# Mutating a nanobody against a DUF2442 protein

The target is a DUF2442 domain-containing protein from Pseudomonadota.

Target sequence: MTVLVRTLRHIGGWTFWVEFSDGMAGEWDYARVKDRVGPMAAPLKDEAYVARAFLEDGAPTWPNGWDVSPEALYAELSAAGSLKPGAVAVK

Starting nanobody, numbered sequentially rather than by an antibody scheme: QVQLVESGGGLVQAGGSLRLSCAASGFTVSFYTMGWYRQAPGKEREFVAAIKGHGGTTYYADSVKGRFTISRDNAKNTVYLQMNSLKPEDTAVYYCAVSFLSGGYSDDDYDYWGQGTQVTVSS

Co-folded model of the target and the binder:
């Protein structure tokens, strides 16, 4: 049930490479965040701010406290067909 | 299916306490940002408190800091709002809400909202 992001790498714009705790990985296009409203969402319209994302306990997080649920992200990317087995460590 | 059911509202004298509950189904409360909002008659809905899914950090509107506490019970999949030192100005319908993919704790752009529970504080 529990899934976490283990790798978060900004690759440009609103797009990230993400790898999950179960070994799945893929490209995450978060451009839709530009359409969210409110004071915490507003900085995410700026690409330089988007690039400041980091992982906090397996969740993509930004300095103002905005974060993304790893389970919700996994479900979205899976439904979009964006996840594939990543480069996995030797068993 | 996502469902949020608030309860625990009622009539209370100023200075009193109430605890609101938001029972969730269809998702795990500990993974998502959950918020409490309130709306008094003739006013816009306003932020009260939030608890972040991952990490559990809590946030409060200035008007309720020190008086209200948001918490959760993961075993019951329920979020609470403990309201102490209630004032007539706290009279409102209180709503809980959840944000699934993105979460500003004070932004009111949440994905699902409950039906609300009335809190009335008499002077």
């Amino acid at each position: 049930m529990t899934v976490l992001v283990r790798t978060l790498r900004h690759i440009g714009g609103w797009t990230f490479w993400v790898e999950f705790s179960d070994g799945m990985a893929g490209e995450w296009d978060y451009a839709r965040v530009k359409d969210r409203v409110g004071p915490m969402a507003a900085p995410l319209k700026d690409e330089a701010y988007v690039a400041r994302a980091f992982l906090e306990d397996g969740a993509p997080t930004w300095p103002n406290g905005w974060d993304v649920s790893p389970e919700a992200l996994y479900a979205e990317l899976s439904a979009a067909g964006s996840l594939k087995p990543g480069a996995v460590a030797v068993k | 299916q996502v469902q949020l059911v608030e309860s625990g509202g009622g009539l209370v004298q100023a200075g009193g306490s109430l605890r609101l509950s938001c029972a969730a189904s269809g998702f795990t409360v500990s993974f998502y940002t959950m918020g409490w909002y309130r709306q008094a008659p003739g006013k816009e809905r306003e932020f009260v408190a939030a608890i972040k899914g991952h990490g559990g950090t809590t946030y409060y509107a200035d008007s309720v800091k020190g008086r209200f506490t948001i918490s959760r019970d993961n075993a019951k999949n329920t979020v609470y709002l403990q309201m102490n030192s209630l004032k007539p100005e706290d009279t409102a319908v209180y709503y809980c809400a959840v944000s699934f993919l993105s979460g500003g704790y004070s932004d009111d752009d949440y994905d699902y909202w409950g039906q609300g529970t009335q809190v009335t504080v008499s002077s």

Every structure and binding outcome here comes from prediction, not from measurement.

## 1. G55S

The binder mutation G55S, in CDR2, is predicted to improve binding. Neither glycine nor serine steadily touches the target, and the binder's H54 loses its packing against target A59, so the contacts do not explain the gain. This design becomes the reference, the one that new designs are built on and compared with.

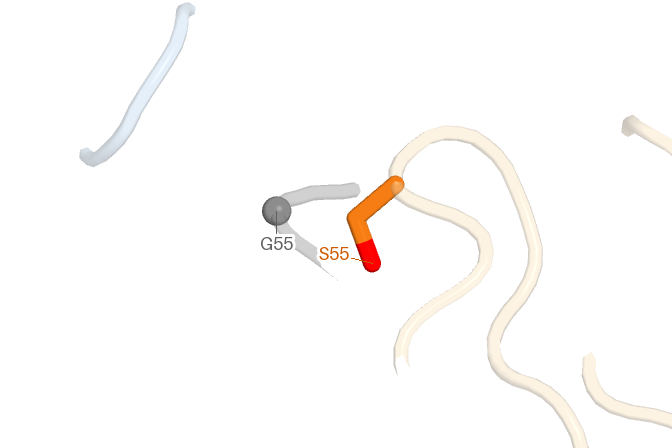
G55S, with the old side chain gray and the new one orange; target residues, blue in other close-ups, are too distant to appear. Dashes in these pictures mark polar contacts in a single prediction; a bond that most other predictions lack is treated as absent in the text.

## 2. L101Q

With L101Q in CDR3, the nanobody is predicted to bind more weakly. Glutamine lies against target R32 and R36, as leucine does, and adds a hydrogen bond to R32. However, the backbone hydrogen bond to target Y30 disappears, as does the bond from binder D109 to the backbone of target V37. These losses may outweigh the addition, and the reference stands.

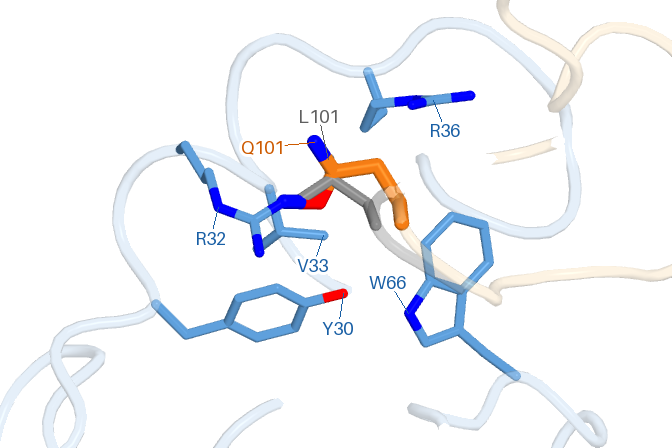
L101Q beside target Y30, R32 and R36.

## 3. H54R+G104R

H54R+G104R is expected to reduce affinity sharply. In the reference, binder H54 sits against target S69, P70 and E71, hydrogen bonding to E71 and the D57 backbone, while binder G104 grazes target M40 and W66. The mutant cannot be placed reliably on the target. Long, charged arginines may fit poorly at either site, but their effects cannot be separated, and both are dropped.

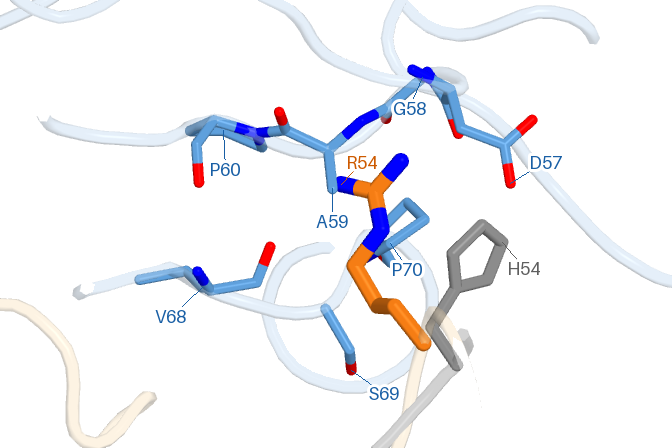
H54R overlaid on the reference pose, near target D57, S69 and P70.

## 4. K52H

K52H, in CDR2, is predicted to impair binding severely. The lysine forms a salt bridge with target D67 and a hydrogen bond to the backbone of target G65, whereas the histidine design has no trustworthy pose. Histidine is shorter and mostly uncharged, so it probably cannot replace these interactions. K52 stays.

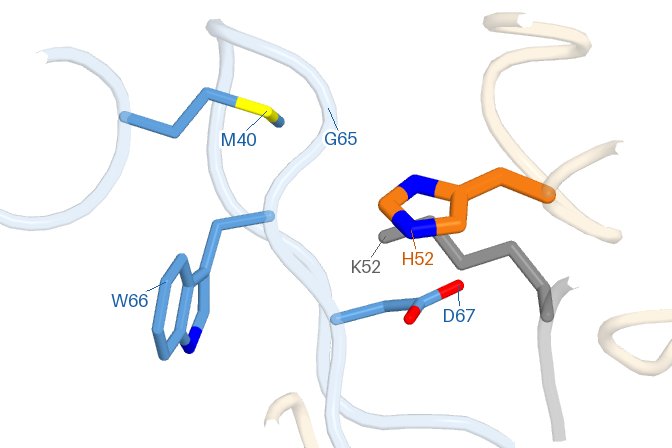
K52H with target M40, G65, W66 and D67.

## 5. F100G

The CDR3 design F100G is predicted to bind more weakly and is set aside. Phenylalanine has no persistent target contact, and glycine only brushes target S69 and A72. Nearby, binder L101 trades its backbone bond to target Y30 for one to S69, and target R36 loses a backbone bond from binder D109 and a salt bridge with binder D111. A side chain at position 100 may therefore help shape the loop.

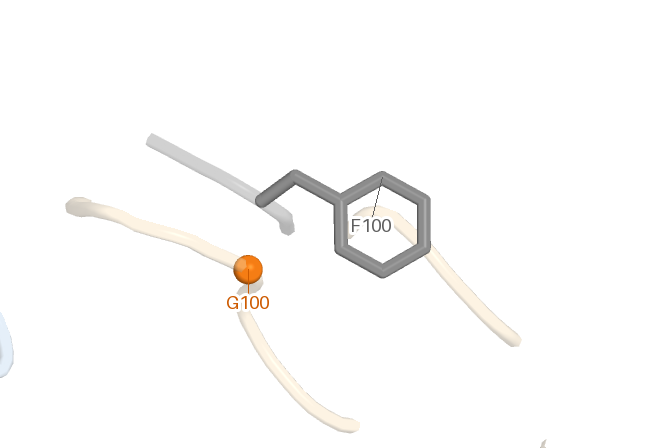
F100G, with no target residue near enough to show.

## 6. F31D

Introducing F31D into CDR1 is expected to reduce affinity greatly. Phenylalanine rests against target E71 while its backbone hydrogen bonds to target S69; with aspartate, the binder's placement becomes uncertain. Replacing a broad ring with a negative charge beside E71 plausibly removes packing and adds repulsion. The reference keeps F31.

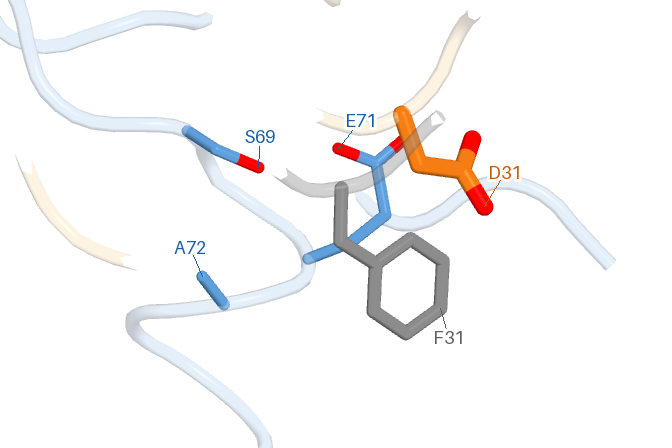
F31D near target S69, E71 and A72.

## 7. S102E

S102E, in CDR3, leaves predicted binding essentially unchanged. Serine touches target V68, while glutamate also reaches Y30, R36 and W66, hydrogen bonds to Y30 and forms salt bridges with R32 and R36. Elsewhere, binder F31 and H54 lose their hydrogen bonds to target S69 and D57, respectively. Those losses, and the cost of stripping water from a charge, may cancel the gains. The mutation is not kept.

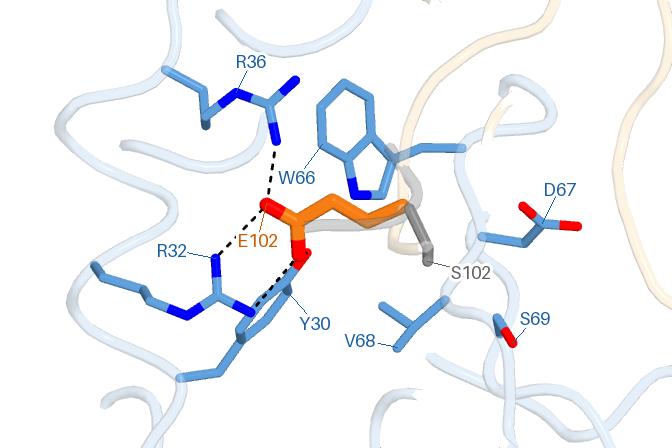
S102E among target Y30, R32, R36, W66 and V68.

## 8. Y32F

The CDR1 mutation Y32F is predicted to impair binding. Either ring contacts target A72, but the mutant loses the backbone bond from binder L101 to target Y30 and the salt bridge from binder D111 to target R36. The hydroxyl has no evident target partner, so its role may be indirect. Tyrosine is retained.

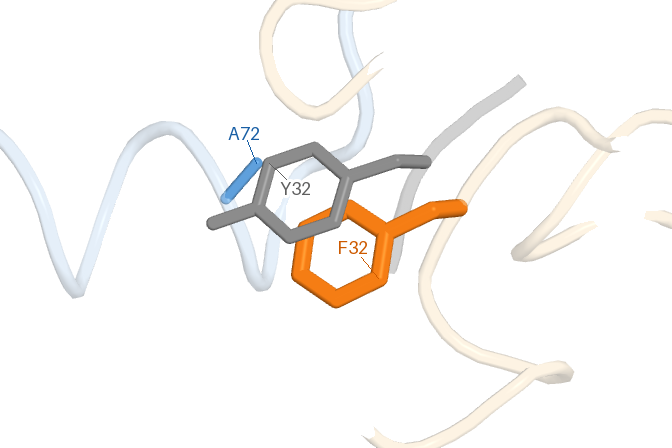
Y32F next to target A72.

## 9. F31Q

A nanobody carrying F31Q is predicted to bind far more weakly. Glutamine still meets target E71, but the backbone bond to target S69 is gone, and binder H54 exchanges its contacts with target D57 and P70 for A59 and D67. A flexible polar chain may seat this region less well than phenylalanine, which remains in the reference.

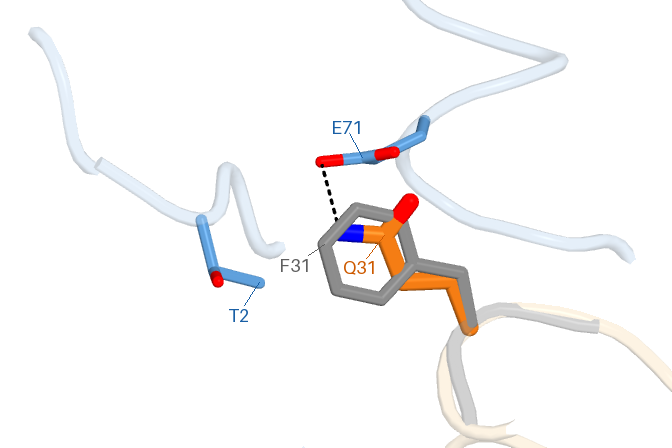
F31Q near target T2 and E71, with the old binder overlaid on the new pose.

## 10. S106F+D109V

Together, the CDR3 mutations S106F+D109V are expected to reduce affinity. At 106, a faint contact with target M40 grows into packing against P39 and M40. At 109, valine keeps the backbone bond to target R36 but loses aspartate's salt bridge to it and the hydrogen bond to the V37 backbone. The lost polar contacts are a plausible cause, although neither mutation is tested alone. Neither is kept.

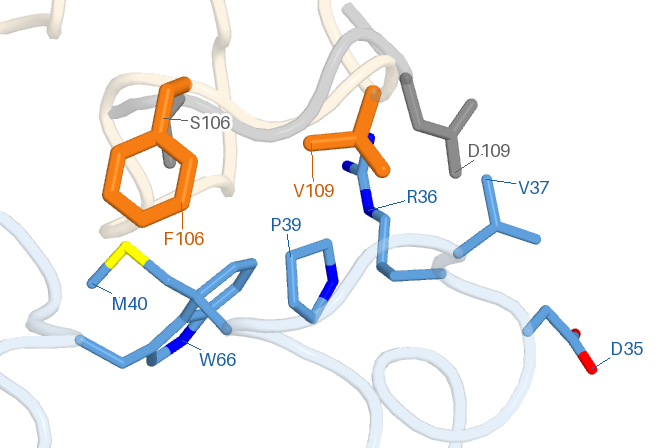
S106F+D109V with target R36, V37, P39 and M40.

## 11. F31L+Y105N

F31L+Y105N is predicted to impair binding substantially and is discarded. It removes the binder's aromatic rings that lie against target E71 and M40, respectively, and no dependable pose emerges. Other substitutions at 31 make F31L a suspect, but asparagine may also be a poor partner for the nonpolar methionine.

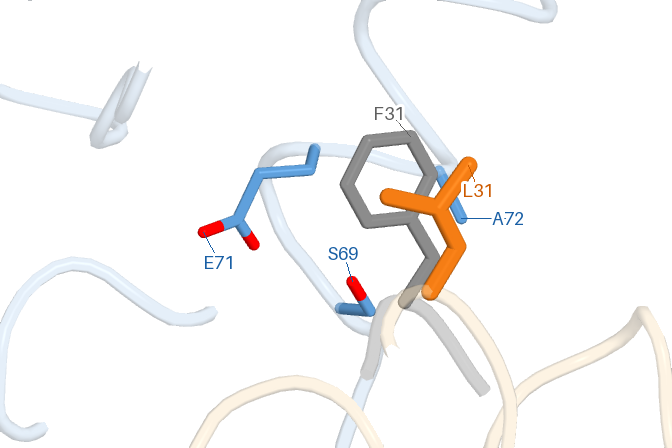
F31L beside target S69, E71 and A72.

## 12. S102G

S102G is expected to enhance affinity. Serine's packing against target V68 gives way to glancing contacts with Y30, R36, W66, D67 and V68. No strong new contact accounts for the gain; glycine may instead let the loop adopt a backbone shape less accessible to serine or glutamate. The reference is now G55S+S102G.

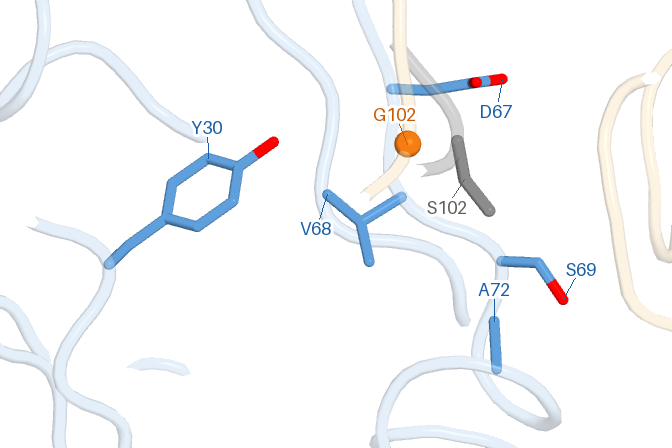
S102G near target Y30, D67 and V68.

## 13. F100I+L101Q

With F100I+L101Q, the design is predicted to bind more tightly, and both mutations join the reference. Isoleucine lightly touches target A72, where phenylalanine has no stable contact. Glutamine lies against target R36, replacing leucine's contacts with Y30 and R32. Binder G102 also gains a backbone bond to R36, and binder S55 reaches target E56.

L101Q alone is predicted to impair binding in design 2, so its effect may depend on I100 or G102. Alternatively, F100I may supply the gain; these designs cannot distinguish the possibilities.

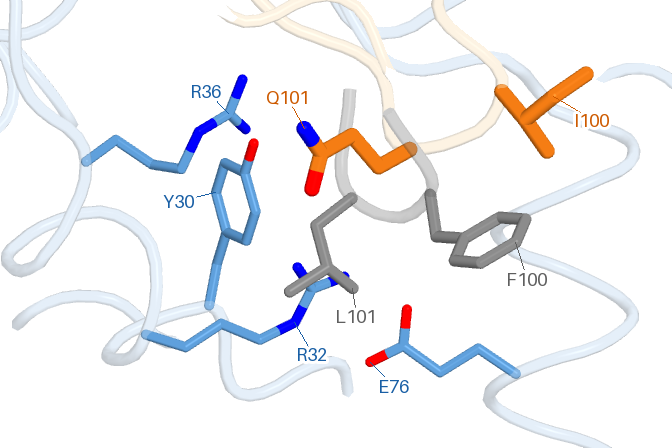
F100I+L101Q with target Y30, R32, R36 and E76.

## 14. F31W

F31W is expected to reduce affinity. Tryptophan preserves the backbone bond to target S69 and the packing against E71, and extends to A72 and A75, while binder Y32 and S55 lose touch with target S69 and E56. The larger ring may displace neighboring contacts, so phenylalanine stays.

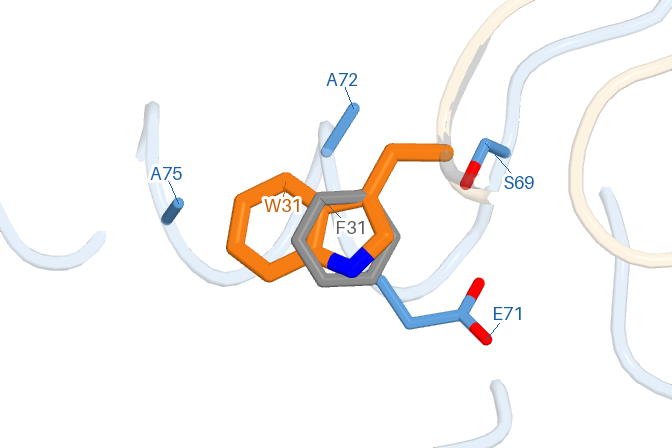
F31W near target S69, E71, A72 and A75, with the old binder overlaid on the new pose.

## 15. G104S+D107A

The CDR3 pair G104S+D107A yields a design predicted to bind much more weakly. Binder G104 skims target M40 and W66, while binder D107 nestles against target G38, P39 and M40 and hydrogen bonds to the M40 and A41 backbone. The mutant has no convincing placement. Alanine cannot make those side-chain bonds, though serine might also crowd position 104. The reference is unchanged.

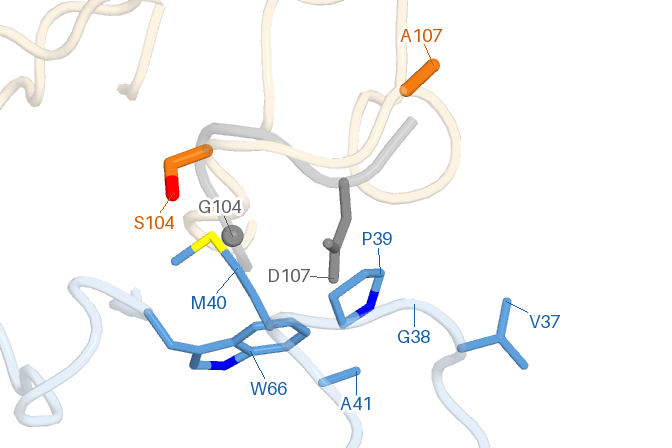
G104S+D107A overlaid on the reference pose, near target G38, P39, M40, A41 and W66.

## 16. I100A+G103N

I100A+G103N is predicted to impair binding markedly. The pose shifts, and position 103 loses its backbone-to-backbone bond with target D67; asparagine instead touches M40 and G65 and bonds to the N64 backbone. Position 100 swaps its light touch on target A72 for a backbone bond to S69. Losing the D67 pairing or isoleucine's bulk could each unsettle the loop, and neither mutation is carried forward.

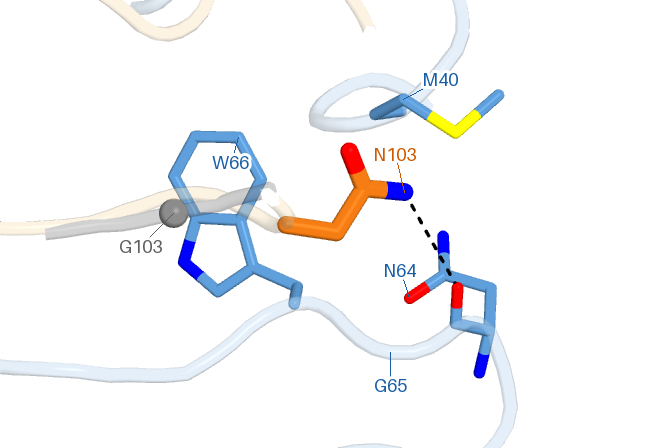
G103N near target M40, N64, G65 and W66, with the old binder overlaid on the new pose.

## 17. D107Y

D107Y is expected to reduce affinity steeply and is not adopted. Tyrosine makes no lasting target contact, giving up aspartate's packing and hydrogen bonds along the target's G38 to A41 segment. A compact carboxylate is well suited to accepting bonds from backbone NH groups, in a spot where a bulky ring probably cannot substitute.

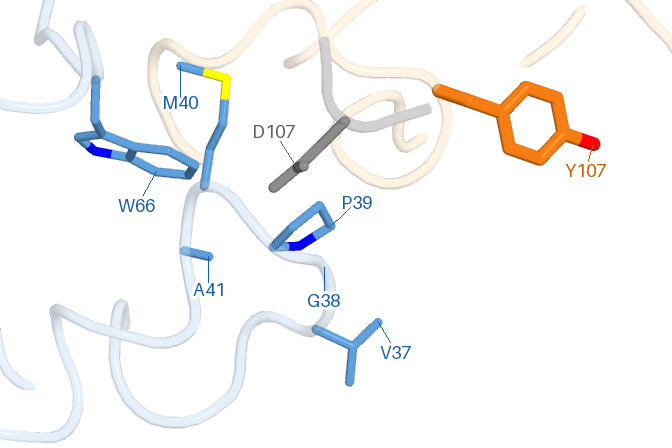
D107Y beside target G38, P39, M40 and A41.

## What this target wants from a binder

The best overall is design 13, carrying G55S+F100I+L101Q+S102G. It is predicted to bind far more tightly than the starting nanobody, with moderate confidence in its modelled interface.

Final sequence: QVQLVESGGGLVQAGGSLRLSCAASGFTVSFYTMGWYRQAPGKEREFVAAIKGHSGTTYYADSVKGRFTISRDNAKNTVYLQMNSLKPEDTAVYYCAVSIQGGGYSDDDYDYWGQGTQVTVSS

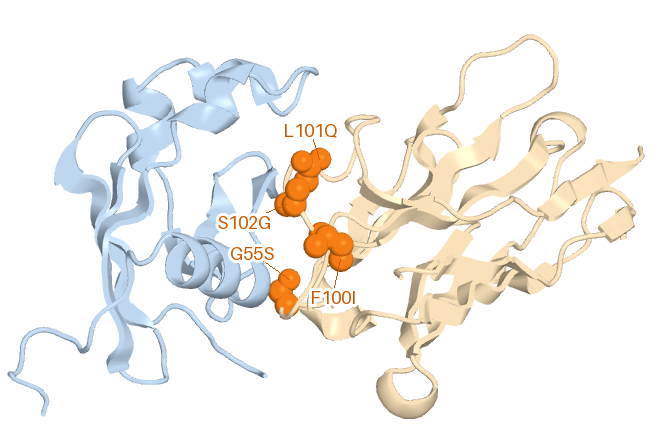
The final complex, with the target pale blue, the binder pale orange and side chains that differ from the start as orange spheres.

The predictions favor precisely placed charges on the binder: lysine at 52 for target D67 and G65, and aspartate at 107 for the backbone of target M40 and A41. Aspartate at 109, facing target R36, and tyrosine at 105, against target M40, also appear useful, though that evidence comes from paired mutations. The same caveat applies to histidine at 54, beside target P70 and E71.

In CDR1, the predictions prefer phenylalanine at 31, against target E71, and tyrosine at 32. In CDR2, they prefer serine to glycine at 55. In CDR3, they favor glycine at 102 and probably at 103, whose backbones bond to target R36 and D67, along with a sizeable nonpolar residue at 100. Glutamine at 101 is supported only alongside I100 and G102.

The changes to avoid, on these predictions, are acidic, polar or oversized replacements at 31, histidine at 52, glycine at 100 and a bulky ring at 107. Added contacts alone are a poor guide: S102E and F31W each reach more of the target, yet neither is predicted to improve binding.